The target is a Crp/Fnr family transcriptional regulator from Emticicia.

Target sequence (possibly one domain of the protein): MLPEYENYLQFILKLSPLSQESINALVPFLHQRTFSRKDFLVLQGNVSDELHFIISGSVREYFEDANANEINTWFGFENAIAISTHSFFSQKPSLTHIQALEDTRTIVLKYDDIQQLYGRFHEIERLGRIITEQYLVQIEEMKIILQTLTARQRYQYLLQHKPEFVQRIPLKYLASFLGIKLETLSRVRGQKD

Starting binder, a nanobody, numbered sequentially along the chain: QVQLVESGGGLVQAGGSLRLSCAASGFTFNILDMAWYRQAPGKEREWVAAIYVPSGITRYADSVKGRFTISRDNAKNTVYLQMNSLKPEDTAVYYCNVFTLDIFFQLFDYWGQGTQVTVSA

Predicted complex (target, then binder):
Amino acid sequence: MLPEYENYLQFILKLSPLSQESINALVPFLHQRTFSRKDFLVLQGNVSDELHFIISGSVREYFEDANANEINTWFGFENAIAISTHSFFSQKPSLTHIQALEDTRTIVLKYDDIQQLYGRFHEIERLGRIITEQYLVQIEEMKIILQTLTARQRYQYLLQHKPEFVQRIPLKYLASFLGIKLETLSRVRGQKD
Amino acid sequence: QVQLVESGGGLVQAGGSLRLSCAASGFTFNILDMAWYRQAPGKEREWVAAIYVPSGITRYADSVKGRFTISRDNAKNTVYLQMNSLKPEDTAVYYCNVFTLDIFFQLFDYWGQGTQVTVSA
């Protein structure tokens, strides 16, 4: 078994238990993909049937607003799951792009393969349910943070909890993610306190 | 600041028992599992036991099944490892591990500094 698959399996086994039988059924469906900087994992307007576990590299998710401004909604680094959630689960055209920010390698699972595994292995279906429930909890927390914090407070929250976002993400993408203009973020970053 | 503080290690005779604890603090993230790993001198770190926080399901390495019990106090964010029928081959530094999902959907491990368990013949 490839070392990358062992690393992936170690991570998913921390989410929910899988028997060796379930693991043996899952492994043949795993595929590796590579992306160069600026390559797209998901194109807006296309149906996405892929779920990506990031082995190395980083990605951003964004859409264009009515004025063609890029609005970043999420960033993923190593050991994150990159997925166009709306498209993947509804099988409708994606509302967003997912784009590599640097050379990126992923392990890929296809939507139909996951559905086959769910039909055959309760343990794999339980894994899917637990991941989905935990992501739902995090979506609700993010929604509250975005509705209650100022731009300064959101930036300071990132510095405290996710300094790697600030260090690895170009400032312009971070500004759109926080929902503020680049000039405003530059000024906040330059302020004491 | 995330902190994991292990305690309960020590010297014990074969056949004896020890109870390890790991108190987790400073988490603002969802804890998905809490686990114990161990590393004997000259060997790679190996997984021992885990408890999955959302479901409460426990798992054990074959080498400790039936002898060790992992448990959690939800109110205190503390995980325990009850080690019974200890053998000299259980001698190792035992590490607490906490696996999390943050509000940015990143999965991340946190590790304690370890506590020594020594089982004499």
């Amino acid at each position: 078994m490839l070392p990358e698959y062992e690393n992936y399996l170690q991570f998913i086994l921390k989410l929910s238990p899988l028997s060796q039988e379930s693991i043996n059924a899952l492994v043949p469906f795993l595929h590796q993909r590579t992306f160069s900087r600026k390559d797209f994992l998901v194109l807006q307007g296309n149906v996405s049937d892929e779920l990506h576990f990031i082995i190395s590299g980083s990605v951003r998710e964004y859409f264009e607003d009515a004025n063609a401004n890029e609005i970043n909604t999420w960033f993923g680094f190593e050991n994150a799951i990159a997925i166009s959630t709306h498209s993947f689960f509804s099988q409708k055209p994606s509302l967003t792009h997912i784009q590599a920010l640097e050379d990126t390698r992923t392990i890929v699972l296809k939507y139909d393969d996951i559905q086959q595994l769910y039909g055959r292995f309760h343990e794999i279906e339980r894994l899917g349910r637990i991941i989905t429930e935990q992501y739902l909890v995090q979506i609700e927390e993010m929604k509250i943070i975005l509705q209650t914090l100022t731009a300064r407070q959101r930036y300071q929250y990132l510095l405290q909890h996710k300094p790697e976002f600030v260090q690895r993400i170009p400032l312009k993408y971070l500004a759109s993610f926080l929902g503020i203009k680049l000039e405003t973020l530059s000024r906040v970053r330059g302020q004491k306190d | 600041q995330v902190q994991l503080v292990e305690s309960g290690g020590g010297l014990v005779q074969a056949g004896g028992s020890l109870r390890l604890s790991c108190a987790a603090s400073g988490f603002t993230f969802n804890i998905l599992d809490m686990a114990w790993y161990r590393q004997a001198p000259g060997k790679e770190r190996e997984w021992v036991a885990a408890i999955y926080v959302p479901s409460g399901i426990t798992r054990y390495a074959d080498s400790v099944k039936g002898r060790f019990t992992i448990s959690r106090d939800n109110a205190k964010n503390t995980v325990y490892l009850q080690m019974n029928s200890l053998k000299p081959e259980d001698t190792a530094v035992y590490y607490c591990n906490v696996f999390t999902l943050d509000i940015f959907f990143q999965l991340f491990d946190y590790w304690g500094q370890g506590t020594q368990v020594t089982v004499s013949a």

Every structure and every effect on binding described here is computed: presumably sensible guesses from a structure prediction model, with nothing measured.

## L101I and F104L

Q: Two CDR3 residues change in the first mutant. In the starting design, binder L101 packs against target Q134, Y135 and Q138 and makes a backbone H-bond to Q138. Binder F104 makes a backbone H-bond to W74 and sits among M142, L158, K162, F165 and F177. Do L101I and F104L together make this binder stickier to the target?

A: No, much less sticky, by prediction. The model finds no reliable placement for either new side chain, so the new contacts can't be read. Losing the aromatic ring at 104 may be part of the cost, but the two mutations are not separated. The starting design remains the current lead.

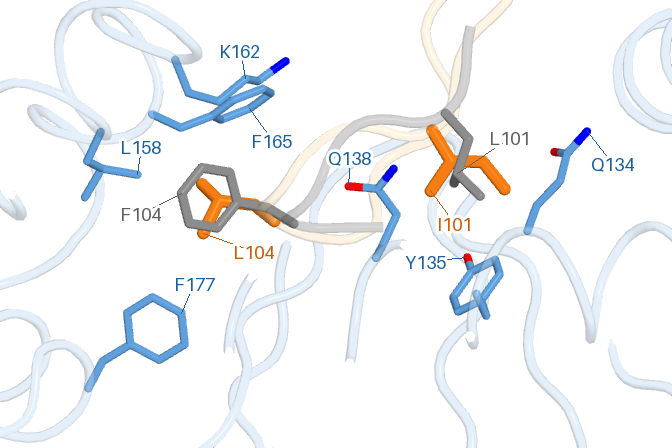
L101I and F104L, with the old side chains gray, the new ones orange and target residues including Q134, Q138, K162 and F165 blue. Dashes in these pictures mark polar contacts in a single prediction; some don't hold up in repeat predictions, and the text doesn't count them.

## D33N and F108Y

Q: Binder D33, in CDR1, packs on target K14. Binder F108, in CDR3, has no steady contact with the target. True or false: relative to the current lead, D33N plus F108Y is predicted to favor binding.

A: True, and by a large margin. N33 still packs on K14 and adds an H-bond to that residue's backbone, while Y108 forms H-bonds to K162 and E164. The likely gain is new polar contact, though the two mutations can't be credited separately. Both carry forward in the new current lead.

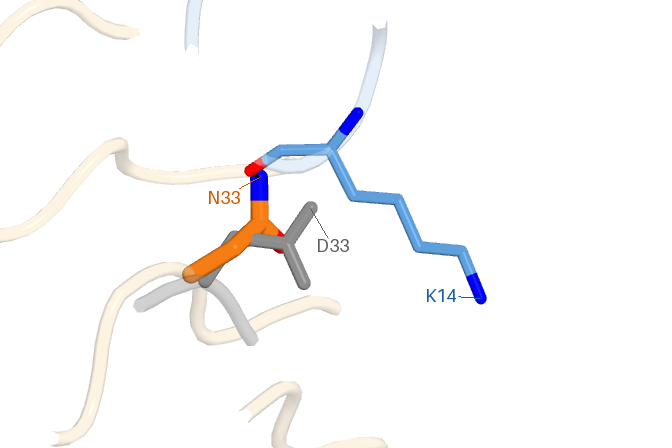
D33N beside target K14.

## F99L and F104L

Q: Binder F99 packs on target F11, K14 and L15. F104 is still in its place among M142, L158, K162, F165 and F177. I'm curious whether F99L with F104L is expected to leave the target bound more firmly than the current lead does.

A: No, less firmly, according to the model. L99 keeps all three contacts and L104 keeps its backbone H-bond to W74, but L104 loses M142. Elsewhere, L32 lets go of L15. Leucine is greasy but lacks an aromatic ring, which probably makes it a poorer filler at one or both positions. The current lead stays.

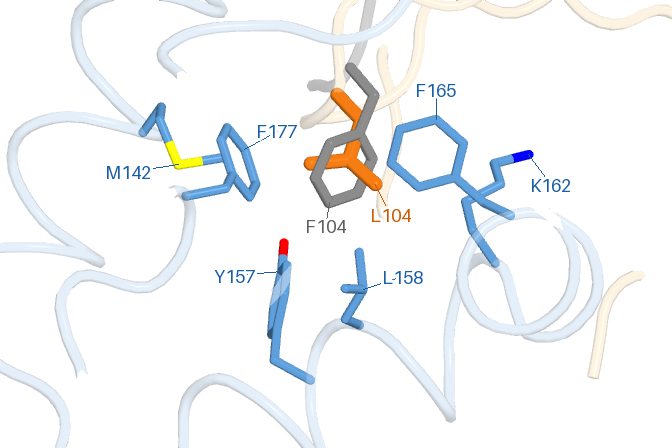
F104L among target residues M142, Y157, L158, K162, F165 and F177.

## N30T and L107F

Q: Binder N30, in CDR1, H-bonds to target Q134, and binder L107, in CDR3, packs on F11. Tell me what N30T and L107F together do to predicted affinity.

A: They leave it about unchanged. T30 H-bonds to Q138 instead of Q134. F107 reaches more of the target, packing on F11, L15, I81 and Y135, while L32 loses L15. The gains and losses may simply offset each other. The current lead stays.

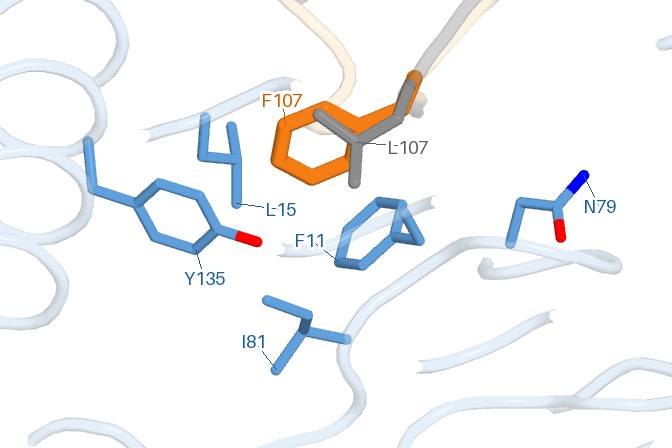
L107F near target F11, L15, N79, I81 and Y135.

## N30Q and Q106R

Q: N30 again H-bonds to target Q134. Binder Q106, in CDR3, packs on F77 and H-bonds to the backbone of F77 and E78. Is N30Q with Q106R predicted to confer improved recognition of the target?

A: No, recognition worsens badly in the model. That is surprising from the contacts alone: Q30 packs on Q134, V137 and Q138, and R106 gains a salt bridge with E164. However, R106 also lies close to the target's R168, and this like charge may count against it. The current lead stays.

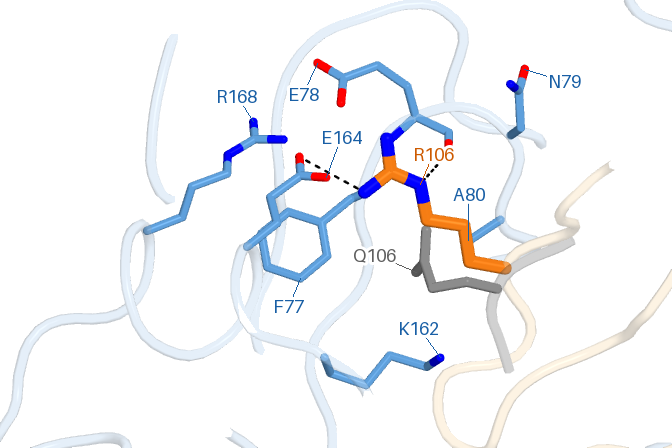
Q106R near target F77, E78, K162, E164 and R168.

## D102S and Y108N

Q: Two CDR3 residues that engage target K162 change at once. Binder D102 makes a salt bridge with it, and Y108 H-bonds to both K162 and E164. Comment on whether D102S plus Y108N is predicted to favour or disfavour binding.

A: It disfavours binding strongly. S102 has only a backbone H-bond to Q138, and N108 no more than grazes K162. The likely reason is the loss of the negative charge and the H-bonds that held K162, though the mutant doesn't show which loss matters more. The current lead stays.

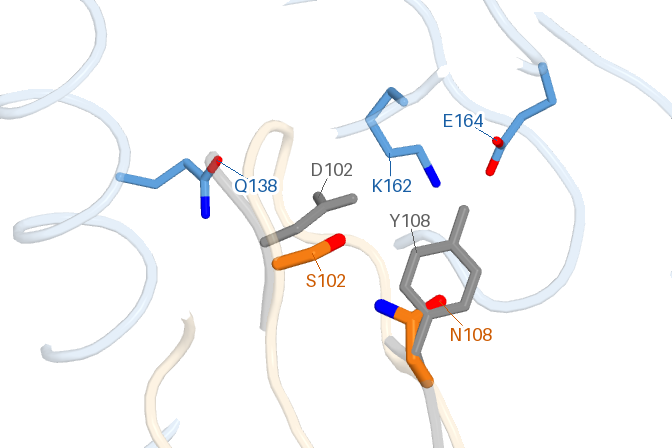
D102S and Y108N near target Q138, K162 and E164.

## F99K and D109L

Q: Both of these CDR3 residues meet target K14: F99 packs on it along with F11 and L15, and D109 forms a salt bridge with it. Would F99K and D109L make the binder stickier, by prediction?

A: No, far less sticky. Neither new side chain can be placed with confidence, so there are no new contacts to describe. The chemistry offers a plausible reason: one mutation brings a positive charge towards a lysine, and the other removes the negative charge that paired with it. The current lead stays.

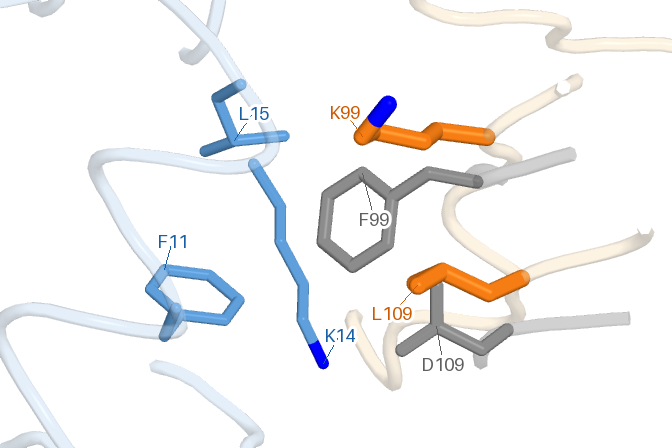
F99K and D109L near target F11, K14 and L15.

## Q106E and L107F

Q: Q106 H-bonds to the backbone of target F77 and E78, and L107 packs on F11. True or false: relative to the current lead, Q106E with L107F is predicted to favor binding.

A: False; binding would be about the same. E106 swaps those H-bonds for a salt bridge with K162 and packing on F165, but sits close to the like-charged E164. F107 again spreads over F11, L15, I81 and Y135. Attraction and repulsion around E106 may roughly cancel. The current lead stays.

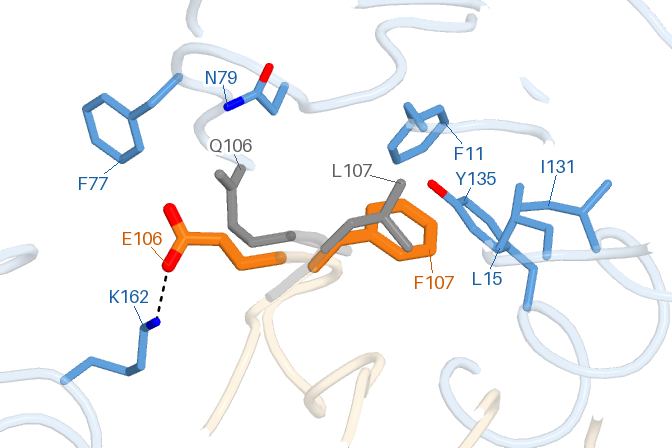
Q106E and L107F near target residues including F11, L15, F77, Y135 and K162.

## S55T and L101V

Q: Binder S55, in CDR2, has no steady contact with the target. L101 packs on target Q134, Y135 and Q138, with a backbone H-bond to Q138. I'd appreciate your insight: is S55T with L101V expected to hold the target more firmly than the current lead does?

A: Yes, more firmly, the model predicts. Yet the direct contacts don't explain it: T55 only brushes R129 and I130, and V101 keeps Q134 alone. Other parts of CDR3 shift, with N97 gaining an H-bond to K14 and F105 a backbone H-bond with I81. The smaller valine may let the loop resettle. Both mutations join the new current lead.

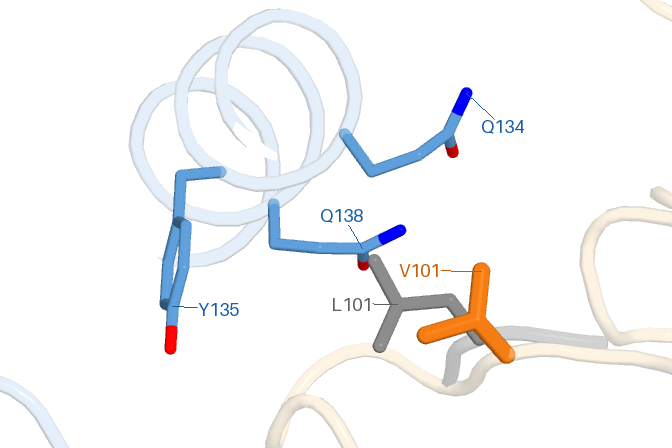
L101V near target Q134, Y135 and Q138.

## L32S and I103K

Q: Binder L32, in CDR1, packs on target Q134. Binder I103, in CDR3, packs on E141, M142 and Y157. Tell me what L32S and I103K do to predicted affinity.

A: They lower it sharply. S32 has no steady contact. K103 gains a salt bridge with E141 but loses M142, and T28 lets go of H161. Swapping greasy side chains for a polar and a charged one probably costs more than the salt bridge returns. The current lead stays.

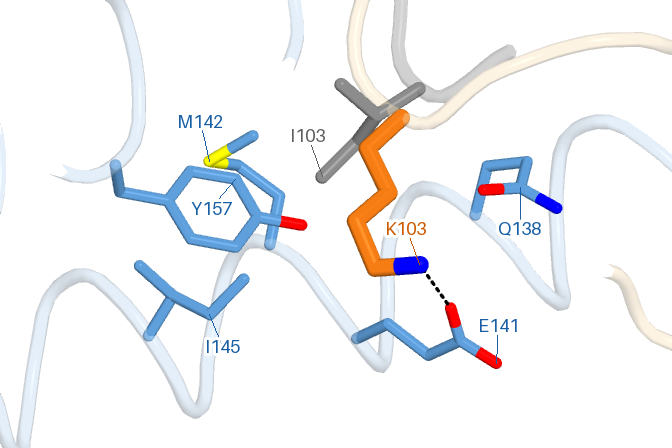
I103K near target Q138, E141, M142, I145 and Y157.

## Y52W and L107F

Q: Binder Y52, in CDR2, H-bonds to the backbone of target L13 and packs on K14, L15, S16 and P17. L107 packs on F11 and shares a backbone H-bond with N79. Does Y52W with L107F confer improved recognition, by prediction?

A: Yes, recognition improves. W52 H-bonds to the backbone of both L13 and K14 and still packs on L15, S16 and P17, while F107 packs on F11 and L15. The larger aromatic surface at 52 is a likely contributor, since L107F made little difference in two earlier pairings, but it is not tested alone. Both mutations enter the new current lead.

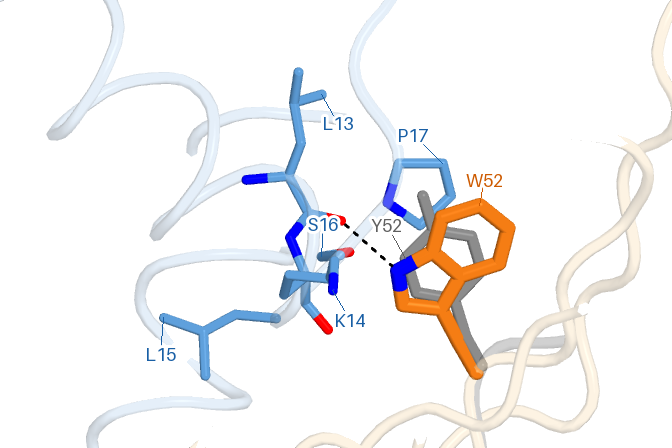
Y52W near target L13, K14, L15, S16 and P17.

## N33E and W52Y

Q: N33 packs on target K14, and W52 has the contacts just described. Comment on whether N33E plus W52Y is predicted to favour or disfavour binding.

A: It disfavours binding strongly. E33 gains a salt bridge with K14, but Y52 loses its H-bond to the K14 backbone, and T55 loses I130. The smaller ring at 52 may explain part of the drop; the contacts don't account for its full size. The current lead stays.

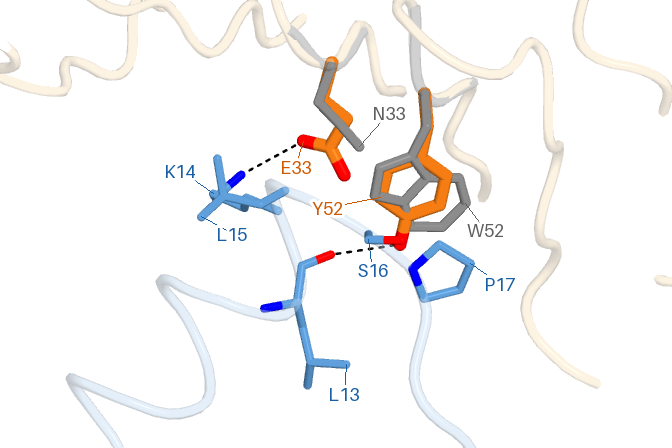
N33E and W52Y near target L13, K14, L15, S16 and P17.

## N30S and I103T

Q: N30 now only grazes target Q134, V137, Q138 and E141, while I103 packs on E141, M142 and Y157. Would N30S and I103T make the binder stickier, by prediction?

A: No, about equally sticky. S30 still just grazes Q134 and Q138. T103 packs on E141 and M142 and H-bonds to E141 and Y157, which may make up for its smaller greasy surface. The current lead stays.

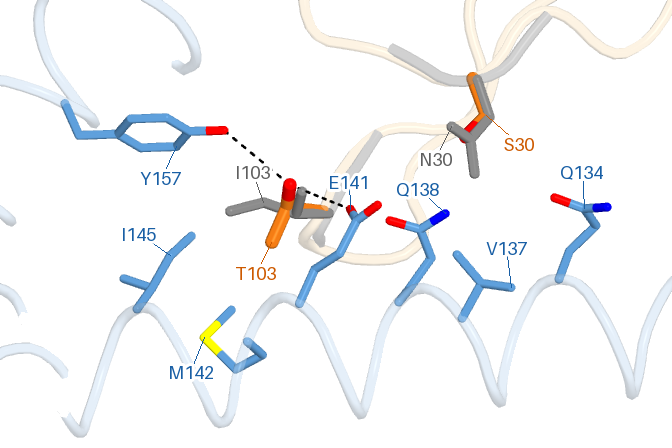
N30S and I103T near target residues including Q134, Q138, E141, M142 and Y157.

## N33A and F99W

Q: N33 packs on target K14; F99 packs on F11, K14 and L15. True or false: relative to the current lead, N33A with F99W is predicted to favor binding.

A: False; it would disfavor binding strongly. A33 scarcely meets K14, and W99 keeps F11 and K14 but loses L15. Tryptophan may be too large for this spot, and alanine offers no polar group, but the mutant can't apportion the loss. The current lead stays.

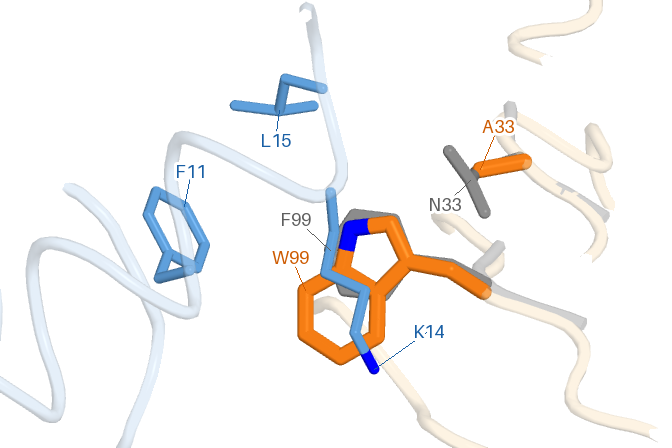
N33A and F99W near target F11, K14 and L15.

## D102N and F104E

Q: D102 packs on target K162 and forms a salt bridge with it. F104 packs on M142, Y157, L158, K162, F165 and F177. I'm curious whether D102N with F104E is expected to bind the target more firmly than the current lead does.

A: No, less firmly, the model suggests. N102 still packs on K162 without the salt bridge. E104 makes its own salt bridge there but loses Y157, L158 and F177. A charged side chain is probably a poor match for those greasy neighbours. The current lead stays.

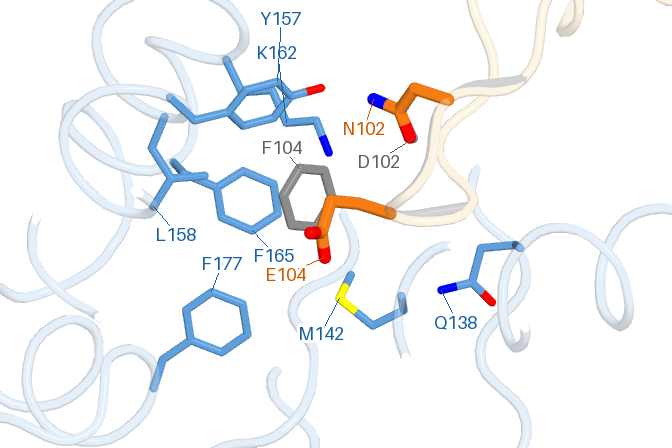
D102N and F104E near target residues including M142, L158, K162, F165 and F177.

## I103R and D109L

Q: I103 packs on target E141, M142 and Y157, and D109 holds its salt bridge with K14. Tell me what I103R and D109L do to predicted affinity.

A: They lower it sharply. Neither new side chain has a dependable position. Losing the negative charge opposite K14 is a plausible cause, as is putting a charge where a greasy side chain sat. The current lead stays, and it is the best design overall, predicted to bind far better than the start. It carries D33N, Y52W, S55T, L101V, L107F and F108Y.

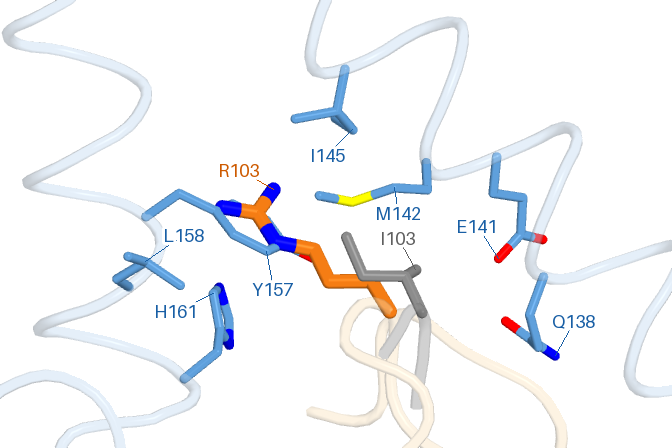
I103R laid onto the earlier design's pose, near target residues including Q138, E141, M142, Y157 and H161.

Final binder: QVQLVESGGGLVQAGGSLRLSCAASGFTFNILNMAWYRQAPGKEREWVAAIWVPTGITRYADSVKGRFTISRDNAKNTVYLQMNSLKPEDTAVYYCNVFTVDIFFQFYDYWGQGTQVTVSA

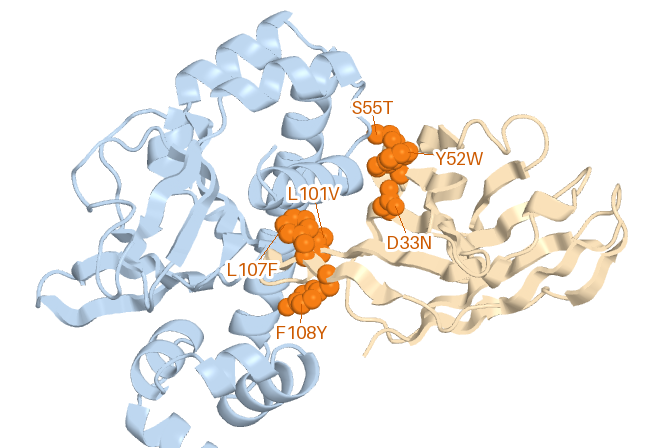
The whole final complex, with the target pale blue, the binder pale orange and the side chains that differ from the start shown as orange spheres.

## What this target wants from a binder

Q: Which binder positions carry the interface, and what does each need?

A: The predictions favor aromatic side chains at three places: W52 against target L13 to P17, F99 against F11, K14 and L15, and F104 among M142, Y157, L158, F165 and F177. At 99, leucine, lysine and tryptophan all appear in mutants that fare worse; at 104, so do leucine and glutamate.

They also favor negative charge facing the target's lysines, with D109 opposite K14 and D102 opposite K162, and Y108 H-bonding to K162 and E164. Position 33 looks best as asparagine: the start's aspartate, and later glutamate and alanine, all belong to weaker designs.

Some positions are more forgiving. Position 30 accepts threonine or serine, 103 accepts isoleucine or threonine, 106 accepts glutamine or glutamate, and 107 accepts leucine or phenylalanine, all with little predicted change. V101 and T55 arrive together in a better design, for reasons the contacts leave unclear.

What to avoid, on these predictions, is a positive charge at 99, 103 or 106, or the loss of the acids at 102 and 109. A new salt bridge does not reliably repay lost packing. Because every mutant changes two residues, each of these lessons is a lean, not a proof.